The starting design is a 117-residue nanobody that sits against a largely helical surface of odorant-binding protein 56g-1 from Drosophilinae flies.

Target sequence: MKATLALTLLLSYLTAFLVTGDAPDIGKVTTACLNENGVSAQDFADLKSGATKPEDVKDNVKCATQCMLVKLGFMDAQGNVLTDSIKSKFASSPMASAVNTALATCGGVKGANPCDTAFQIMACLQKNSQAIASMMHS

Starting nanobody: QVQLQESGGGLVQAGGSLRLSCAASGSISSFAGLGWYRQAPGKQRELVAVIFGGVTGEADSVKGRFTISRDNAKNTVYLQMDSLRPEDTAVYYCNAISNDIIPERYWGQGTQVTVSS

Computed backbone of the complex, before any changes:
Amino acid sequence: MKATLALTLLLSYLTAFLVTGDAPDIGKVTTACLNENGVSAQDFADLKSGATKPEDVKDNVKCATQCMLVKLGFMDAQGNVLTDSIKSKFASSPMASAVNTALATCGGVKGANPCDTAFQIMACLQKNSQAIASMMHS
Amino acid sequence: QVQLQESGGGLVQAGGSLRLSCAASGSISSFAGLGWYRQAPGKQRELVAVIFGGVTGEADSVKGRFTISRDNAKNTVYLQMDSLRPEDTAVYYCNAISNDIIPERYWGQGTQVTVSS
């Protein structure tokens, strides 16, 4: 039975540091950033399903992407990736090698502005993660 | 939508082995990350092993004893646990992170592993 374990996730928001550091829960960060940037449930669903192509993504969705990276401590308000902070946060994590690969592959990507930079970085991660998975499948 | 279901837990003697499986309802090749977490009574949930884009990692406490792998054709992630210790007693959870521009995280319901001395 798992119901009581689900209730402890709110407390982990404040204390989950062993692997991910002090970063907020990604689900709570996503919800906050969608709301702050006026991203409708339909627009979010269309992005998830692939109904919205990357070239058709609206500015508010791009800014929701930056909002998430800022709240997670991966990017500043000017759109700079906080590489040293990220590496330090994950240094003793099982994720360390994967995080270093992601930073090396996508951490230098720039867009037209901070929101677009965040969007382009996440698009780069998505593209490269799929390519790696396909290679593992073959 | 995406559902993760763990299996393979149980009671085992110290020094023994178990193989955990996590069956996904969708294609696991579409996830950016796949992993195993565990939570012992009174402790915080901790990441045990992860696959992200073909790169694997394991917690220091299980390195050399636990191995994460996947079979994309079966939509299944595995955790091979060898040289088990009483300290490995926990509920083990499968975890996935979607390969989306705005990522989402999914959890399985967990499977109990109990290692007796």

Numbering runs sequentially along each chain. In the binder's CDR3 loop, Ile101, Ile102 and Pro103 cover a hydrophobic target patch that includes Phe44, Met68, Phe119 and Met122. Alongside them, Asn99 hydrogen-bonds to target Gln126, and Glu104 forms a salt bridge with target Lys48. CDR2 lies against the target between Pro94 and Ala98. All structures and changes in binding described here are computed, not measured.

The first variant has glutamine in place of Arg105, a CDR3 residue that only grazes target Ile26. The binder bearing it is predicted to outperform the starting design. Gln105 lies against Ile26 and hydrogen-bonds to its backbone, and the pose shifts, bringing binder Tyr37 to target Ala23 and binder Pro103 to target Thr30 and Met68. The shorter, neutral side chain may let the loop settle closer. This variant becomes the running best.

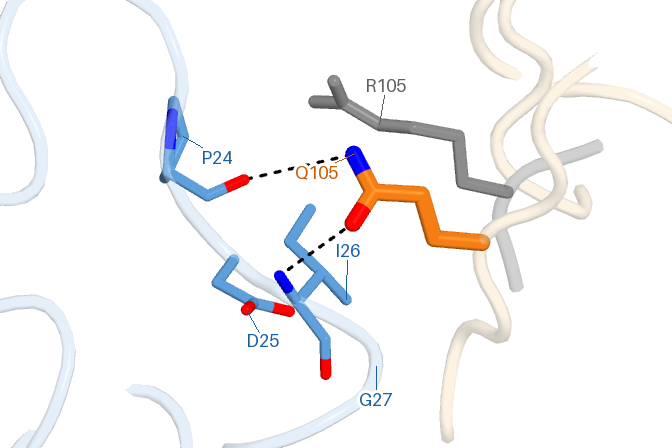
Glutamine (orange) in place of Arg105 (gray), with target Pro24, Asp25, Ile26 and Gly27 in blue. In every panel, a dashed line is a polar contact in that particular model; the text goes by what most predictions agree on, which may be fewer bonds.

The next variant combines threonine in place of Gly54, isoleucine in place of Glu58 and tyrosine in place of Ile101. Gly54 and Glu58 skim target Ala133 and Pro94, respectively, while Ile101 rests on target Phe119, Met122 and Ala123. Introduced into the running best, these substitutions produce a large predicted loss in binding. No reliable pose emerges, so the cause is unclear.

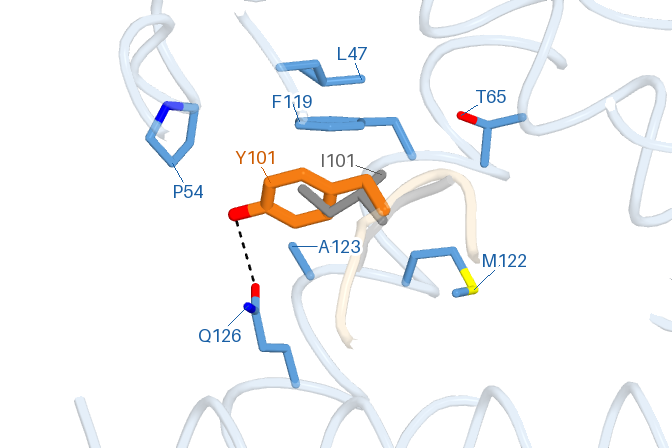
Tyrosine in place of Ile101, with target Phe119, Met122 and Ala123.

Leucine in place of Ser29 and aspartate in place of Glu58 alter marginal contacts with target Gln130 and Pro94, while threonine in place of Glu104 changes the partner of target Phe44 and Lys48. The expected effect on affinity is strongly detrimental. The binder cannot be placed with confidence; losing the salt bridge is one possible reason.

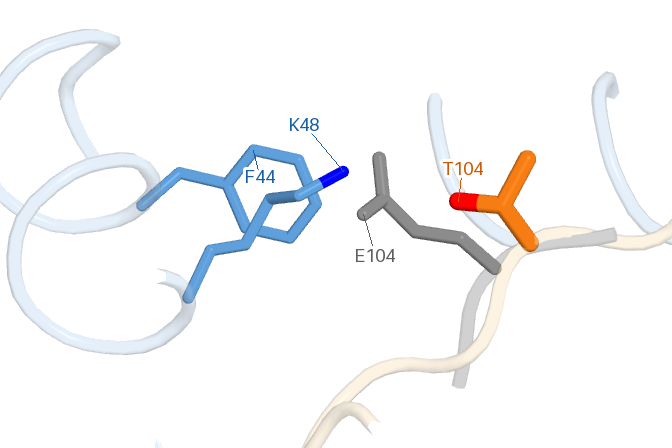
Threonine in place of Glu104, with target Phe44 and Lys48.

Serine in place of Gly53 adds a side chain where the binder's backbone hydrogen-bonds to that of target Ala133. When it is introduced into the running best, predicted binding holds steady. Ser53 leans on target Ser129 instead, apparently an even trade, and the running best is unchanged.

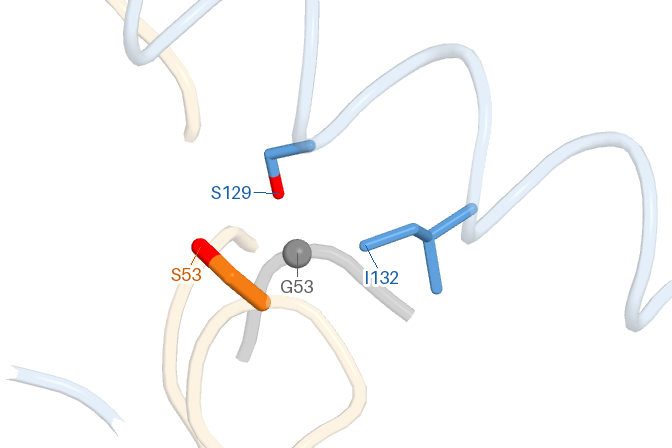
Serine in place of Gly53, with target Ser129 and Ile132.

Aspartate in place of Gly53 comes with phenylalanine in place of Val55 and threonine in place of Glu104. On the target, Gly53 meets Ala133, Val55 covers Ser97, Ala98 and Met136, and Glu104 pairs with Lys48. The predicted binding outlook is strongly negative. No dependable pose is found, leaving added bulk and altered charge as possible causes.

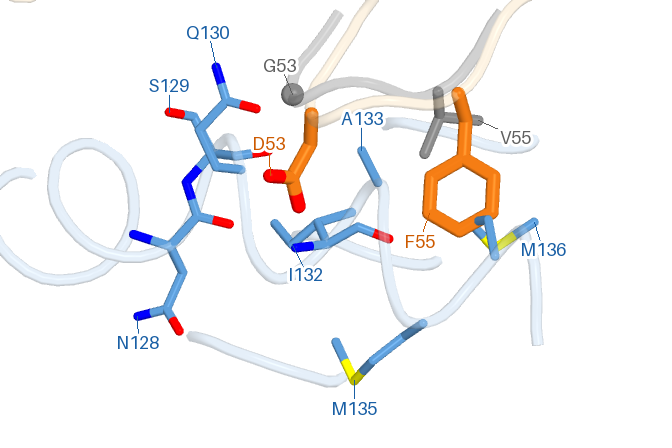
Phenylalanine in place of Val55 and aspartate in place of Gly53, laid onto the earlier pose, with target Ser129, Ala133 and Met136.

Another variant carries leucine in place of Ser29, serine in place of Gly53 and leucine in place of Ile101. The old residues respectively brush target Gln130, bond to Ala133 and cover Phe119, Met122 and Ala123. This binder is predicted to outperform the running best. Leu29 reaches target His137, Ser53 hydrogen-bonds to target Ser129, and Leu101 keeps isoleucine's partners. The new contacts may help, though this comparison cannot divide the credit. All three substitutions are carried forward.

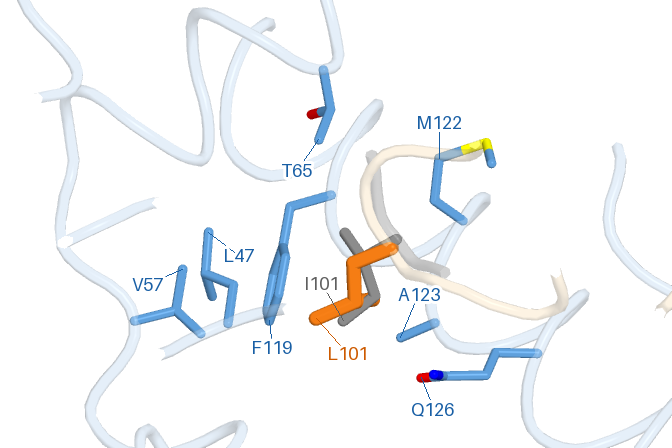
Leucine in place of Ile101, with target Phe119, Met122 and Ala123.

Serine in place of Leu29 reverts the CDR1 residue that touches target His137. Introduced into the running best, it produces a large loss in modelled binding. Ser29 finds no lasting partner, and the pose shifts: binder Val50 and Phe52 lose contacts with target Pro94, Met95 and Ala98, while binder Val55 gains target Ala133 and Met136. Leucine's larger, nonpolar side chain may help hold the binder's orientation.

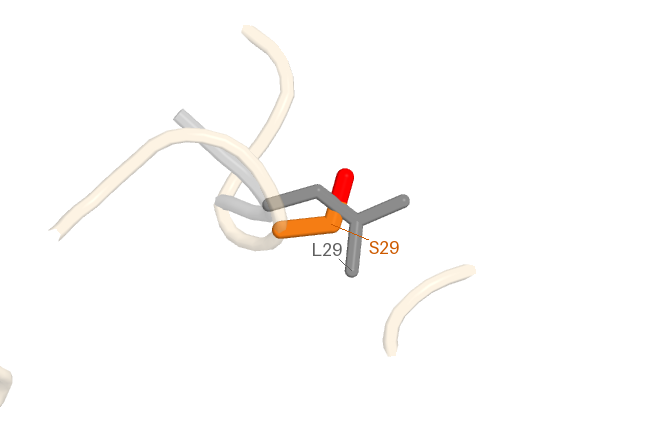
Serine in place of Leu29, with the old binder laid onto the new pose and no target residue close enough to draw.

Arginine in place of Leu101 puts a charge at the position facing target Phe119, Met122 and Ala123. The predicted effect on affinity is strongly detrimental. The binder docks differently, with Arg101 against target Lys48, Ser49 and Gly50 and its backbone bonded to target Thr8. The hydrophobic patch probably cannot accommodate a long, charged side chain.

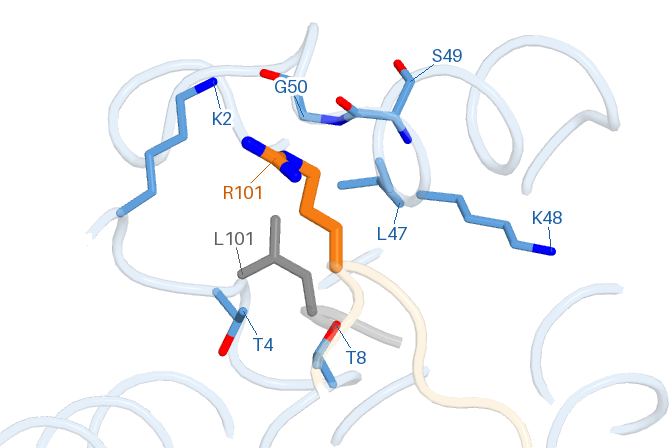
Arginine in place of Leu101, with the old binder laid onto the new pose beside target Thr8, Lys48, Ser49 and Gly50.

Aspartate in place of Gly57 changes a residue at the fringe of target Pro94. When it is introduced, computed binding declines sharply. Asp57 touches Pro94 and hydrogen-bonds to target Tyr13, but the pose shifts, pulling binder Leu47 and Val50 off Pro94. The new bond seemingly fails to repay the lost packing.

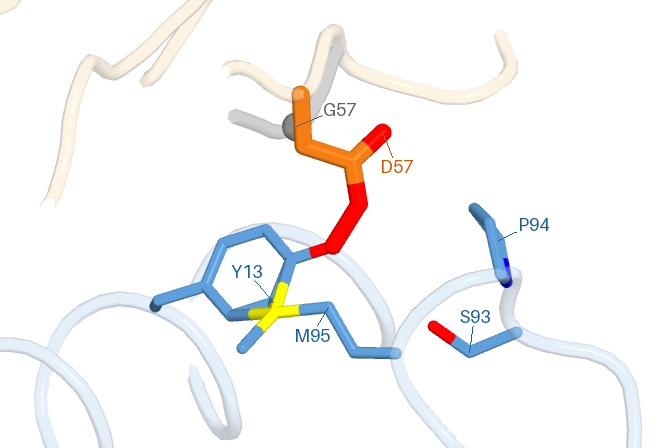
Aspartate in place of Gly57, with the old binder laid onto the new pose beside target Tyr13 and Pro94.

Leucine in place of Ser53 removes the hydroxyl that bonds to target Ser129. The predicted binding outlook is neutral. Leu53 rests against Ser129, suggesting that the hydrogen bond is dispensable. Binder Leu29 also leaves target His137, so that contact alone may not explain leucine's value at position 29. Ser53 is retained.

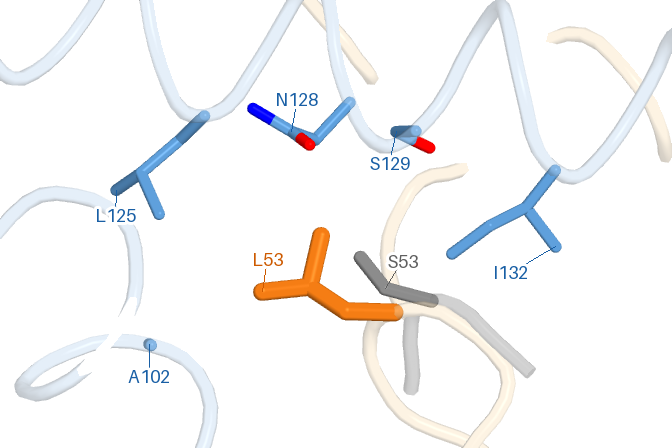
Leucine in place of Ser53, with target Leu125, Ser129 and Ile132.

Next come phenylalanine in place of Leu29, lysine in place of Gly57 and leucine in place of Glu104, at positions facing target His137, Pro94 and Lys48, respectively. The binder bearing them is predicted to underperform the running best by far. In a different pose, Lys57 reaches target Pro94 and Met136, but Phe29 has no stable partner and Leu104 cannot form the salt bridge. Any of the three could be responsible.

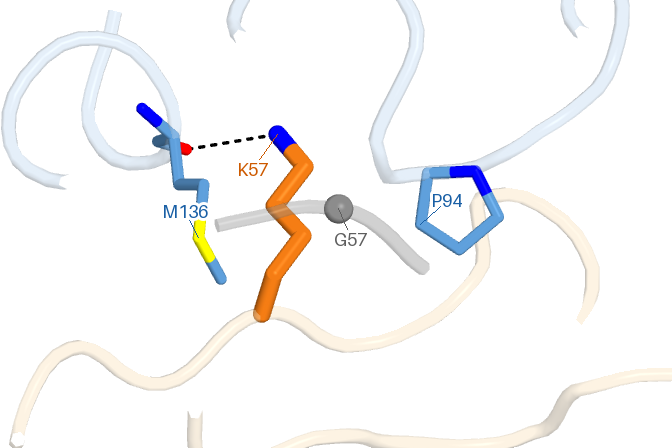
Lysine in place of Gly57, with target Pro94 and Met136.

Leucine in place of Phe52 accompanies glycine in place of Ala59 and threonine in place of Ile102. Phe52 covers target Met95 and Ala98, Ala59 grazes target Pro94, and Ile102 contacts target Leu34 and Phe44. Together the substitutions produce a large predicted loss in binding. The binder reorients, with Leu52 on target Tyr13, Phe17 and Met95 and Thr102 on target Thr30 and Phe44. Reduced hydrophobic surface may undermine the earlier fit.

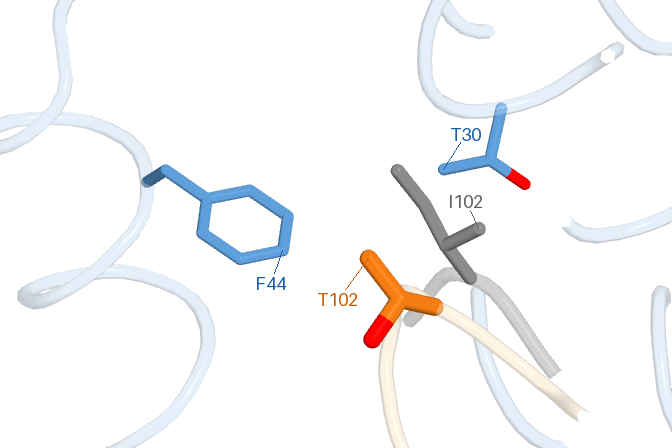
Threonine in place of Ile102, with the old binder laid onto the new pose beside target Thr30 and Phe44.

Threonine in place of Leu101 offers a smaller, more polar side chain to target Phe119, Met122 and Ala123. No appreciable effect on affinity is expected. Threonine keeps those partners, perhaps through its methyl group, and binder Val55 picks up the target's own Thr101. The running best keeps leucine.

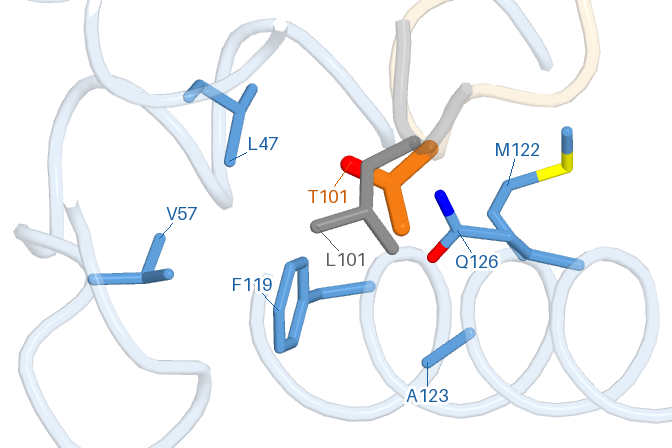
Threonine in place of Leu101, with target Phe119, Met122 and Ala123.

Proline in place of Ala59 alters a residue only lightly touching target Pro94. When it is introduced, predicted binding declines steeply. Pro59 makes no persistent contact, and a shifted pose separates binder Val50 from target Met95 and binder Val55 from target Ser97 and Ala98. Proline's rigid ring may distort the backbone supporting CDR2.

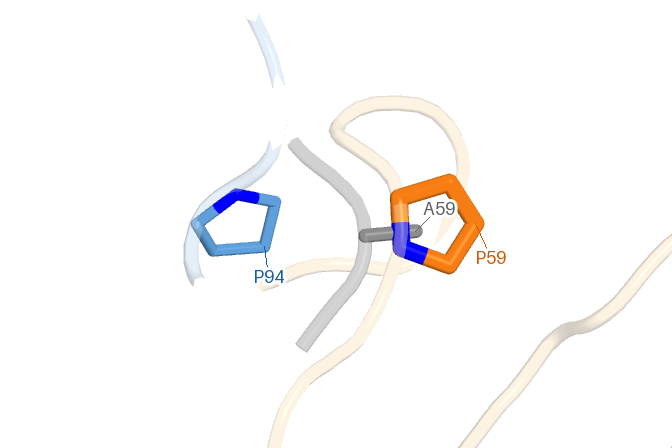
Proline in place of Ala59, with target Pro94.

Glycine in place of Ser53 is combined with leucine in place of Ile102 and glycine in place of Pro103. Ser53 bonds to target Ser129, Ile102 meets target Leu34 and Phe44, and Pro103 engages target Thr30, Met68 and Met122. The computed binding outlook is strongly negative. There is no trustworthy pose to interpret, although exchanging proline for glycine could loosen CDR3.

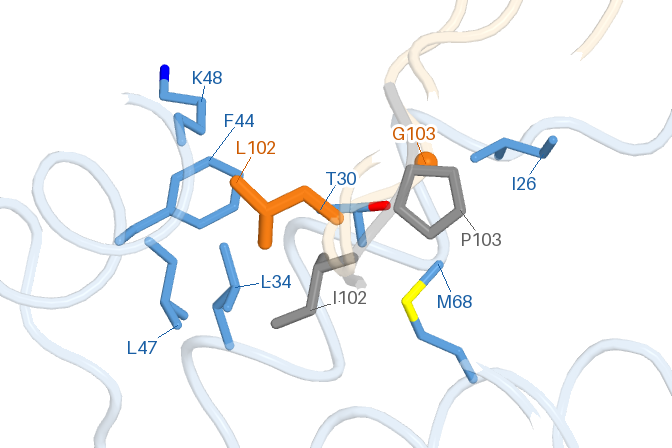
Leucine in place of Ile102 and glycine in place of Pro103, laid onto the earlier pose, with target Thr30, Leu34, Phe44 and Met68.

A further variant has methionine in place of Val50, isoleucine in place of Asn99 and tyrosine in place of Leu101. Val50 lies on target Pro94 and Met95, Asn99 bonds to target Gln126, and Leu101 covers the patch around target Phe119. This binder is predicted to underperform the running best. Tyr101 reaches target Leu47 and Pro54, and Ile99 meets target Met122 and Leu125, but Met50 loses Pro94 and binder Leu29 leaves target His137. Those losses, with that of asparagine's hydrogen bonds, may outweigh the new packing and backbone bonds.

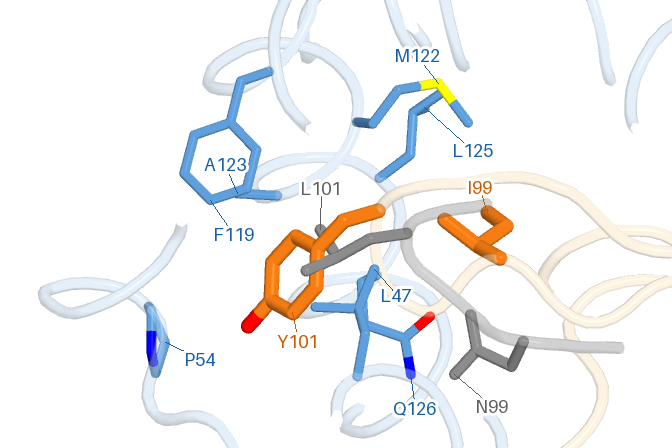
Tyrosine in place of Leu101 and isoleucine in place of Asn99, with target Leu47, Pro54, Phe119 and Gln126.

Phenylalanine in place of Ala32 and threonine in place of Gly57 enlarge residues that skim target Ser129 and Pro94, while threonine in place of Asn99 changes the partner of target Gln126. Introduced together, they produce a large loss in predicted binding. With no credible pose, crowding cannot be distinguished from lost hydrogen bonding.

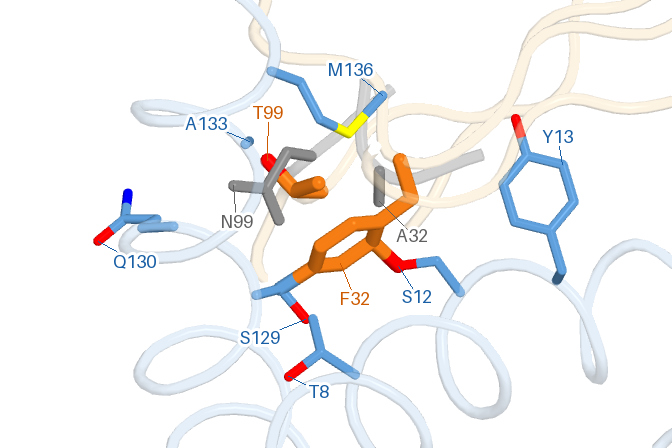
Threonine in place of Asn99 and phenylalanine in place of Ala32, with target Ser129, Gln130 and Ala133.

Isoleucine in place of Val50, glutamate in place of Ser53 and aspartate in place of Ala59 remodel the CDR2 surface facing target Pro94, Met95 and Ser129. The expected effect on affinity is strongly detrimental. The binder's position is too uncertain to supply a reason, though the added negative charges may be costly to bury.

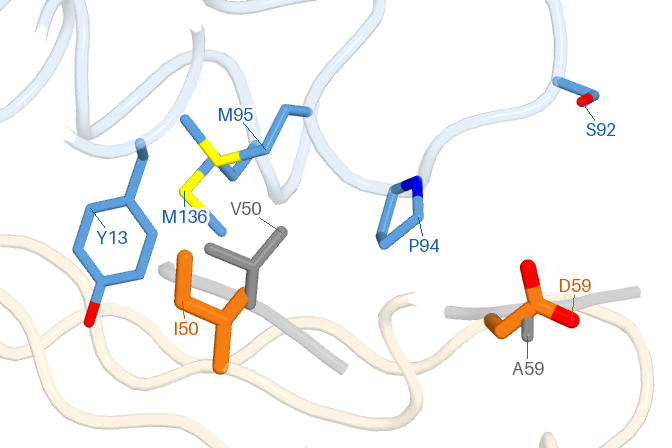
Isoleucine in place of Val50 and aspartate in place of Ala59, with target Tyr13, Pro94 and Met95.

The best design overall has leucine in place of Ser29, serine in place of Gly53, leucine in place of Ile101 and glutamine in place of Arg105. It is predicted to bind far better than the starting design, with moderate confidence in the modelled interface.

Final nanobody: QVQLQESGGGLVQAGGSLRLSCAASGSILSFAGLGWYRQAPGKQRELVAVIFSGVTGEADSVKGRFTISRDNAKNTVYLQMDSLRPEDTAVYYCNAISNDLIPEQYWGQGTQVTVSS

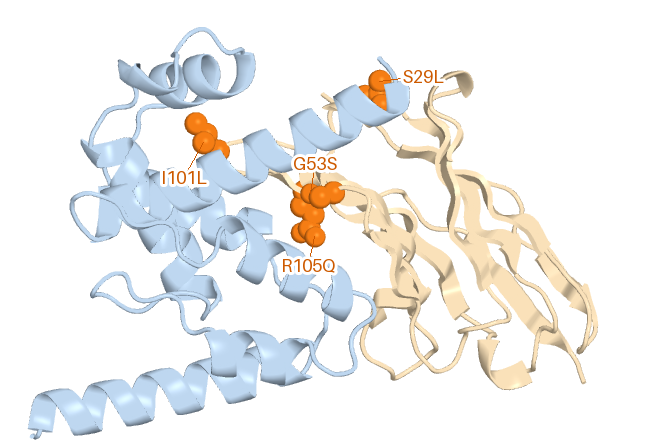
The final complex, with the target pale blue, the binder pale orange and the side chains that differ from the start as orange spheres.

Against this target, the predictions favor a CDR3 with a nonpolar center and polar edges. Binder position 101 suits an uncharged side chain of modest size against target Phe119, Met122 and Ala123: leucine and threonine fare alike, whereas arginine is poorly tolerated. Glutamine is preferred to arginine at 105, beside target Ile26. Binder Ile102 and Pro103 extend the hydrophobic contact, while Asn99 and Glu104 pair with target Gln126 and Lys48. These four seem worth keeping, although each is changed only in combination with other substitutions.

Outside CDR3, the predictions favor leucine over serine at binder position 29, and position 53 accepts either. The best design keeps nonpolar Leu47, Val50, Phe52 and Val55 against the target stretch from Pro94 to Ala98. Aspartate at binder position 57 and proline at 59 are best avoided: although the glycine and alanine there hardly touch the target, either substitution is predicted to dislodge the packing nearby.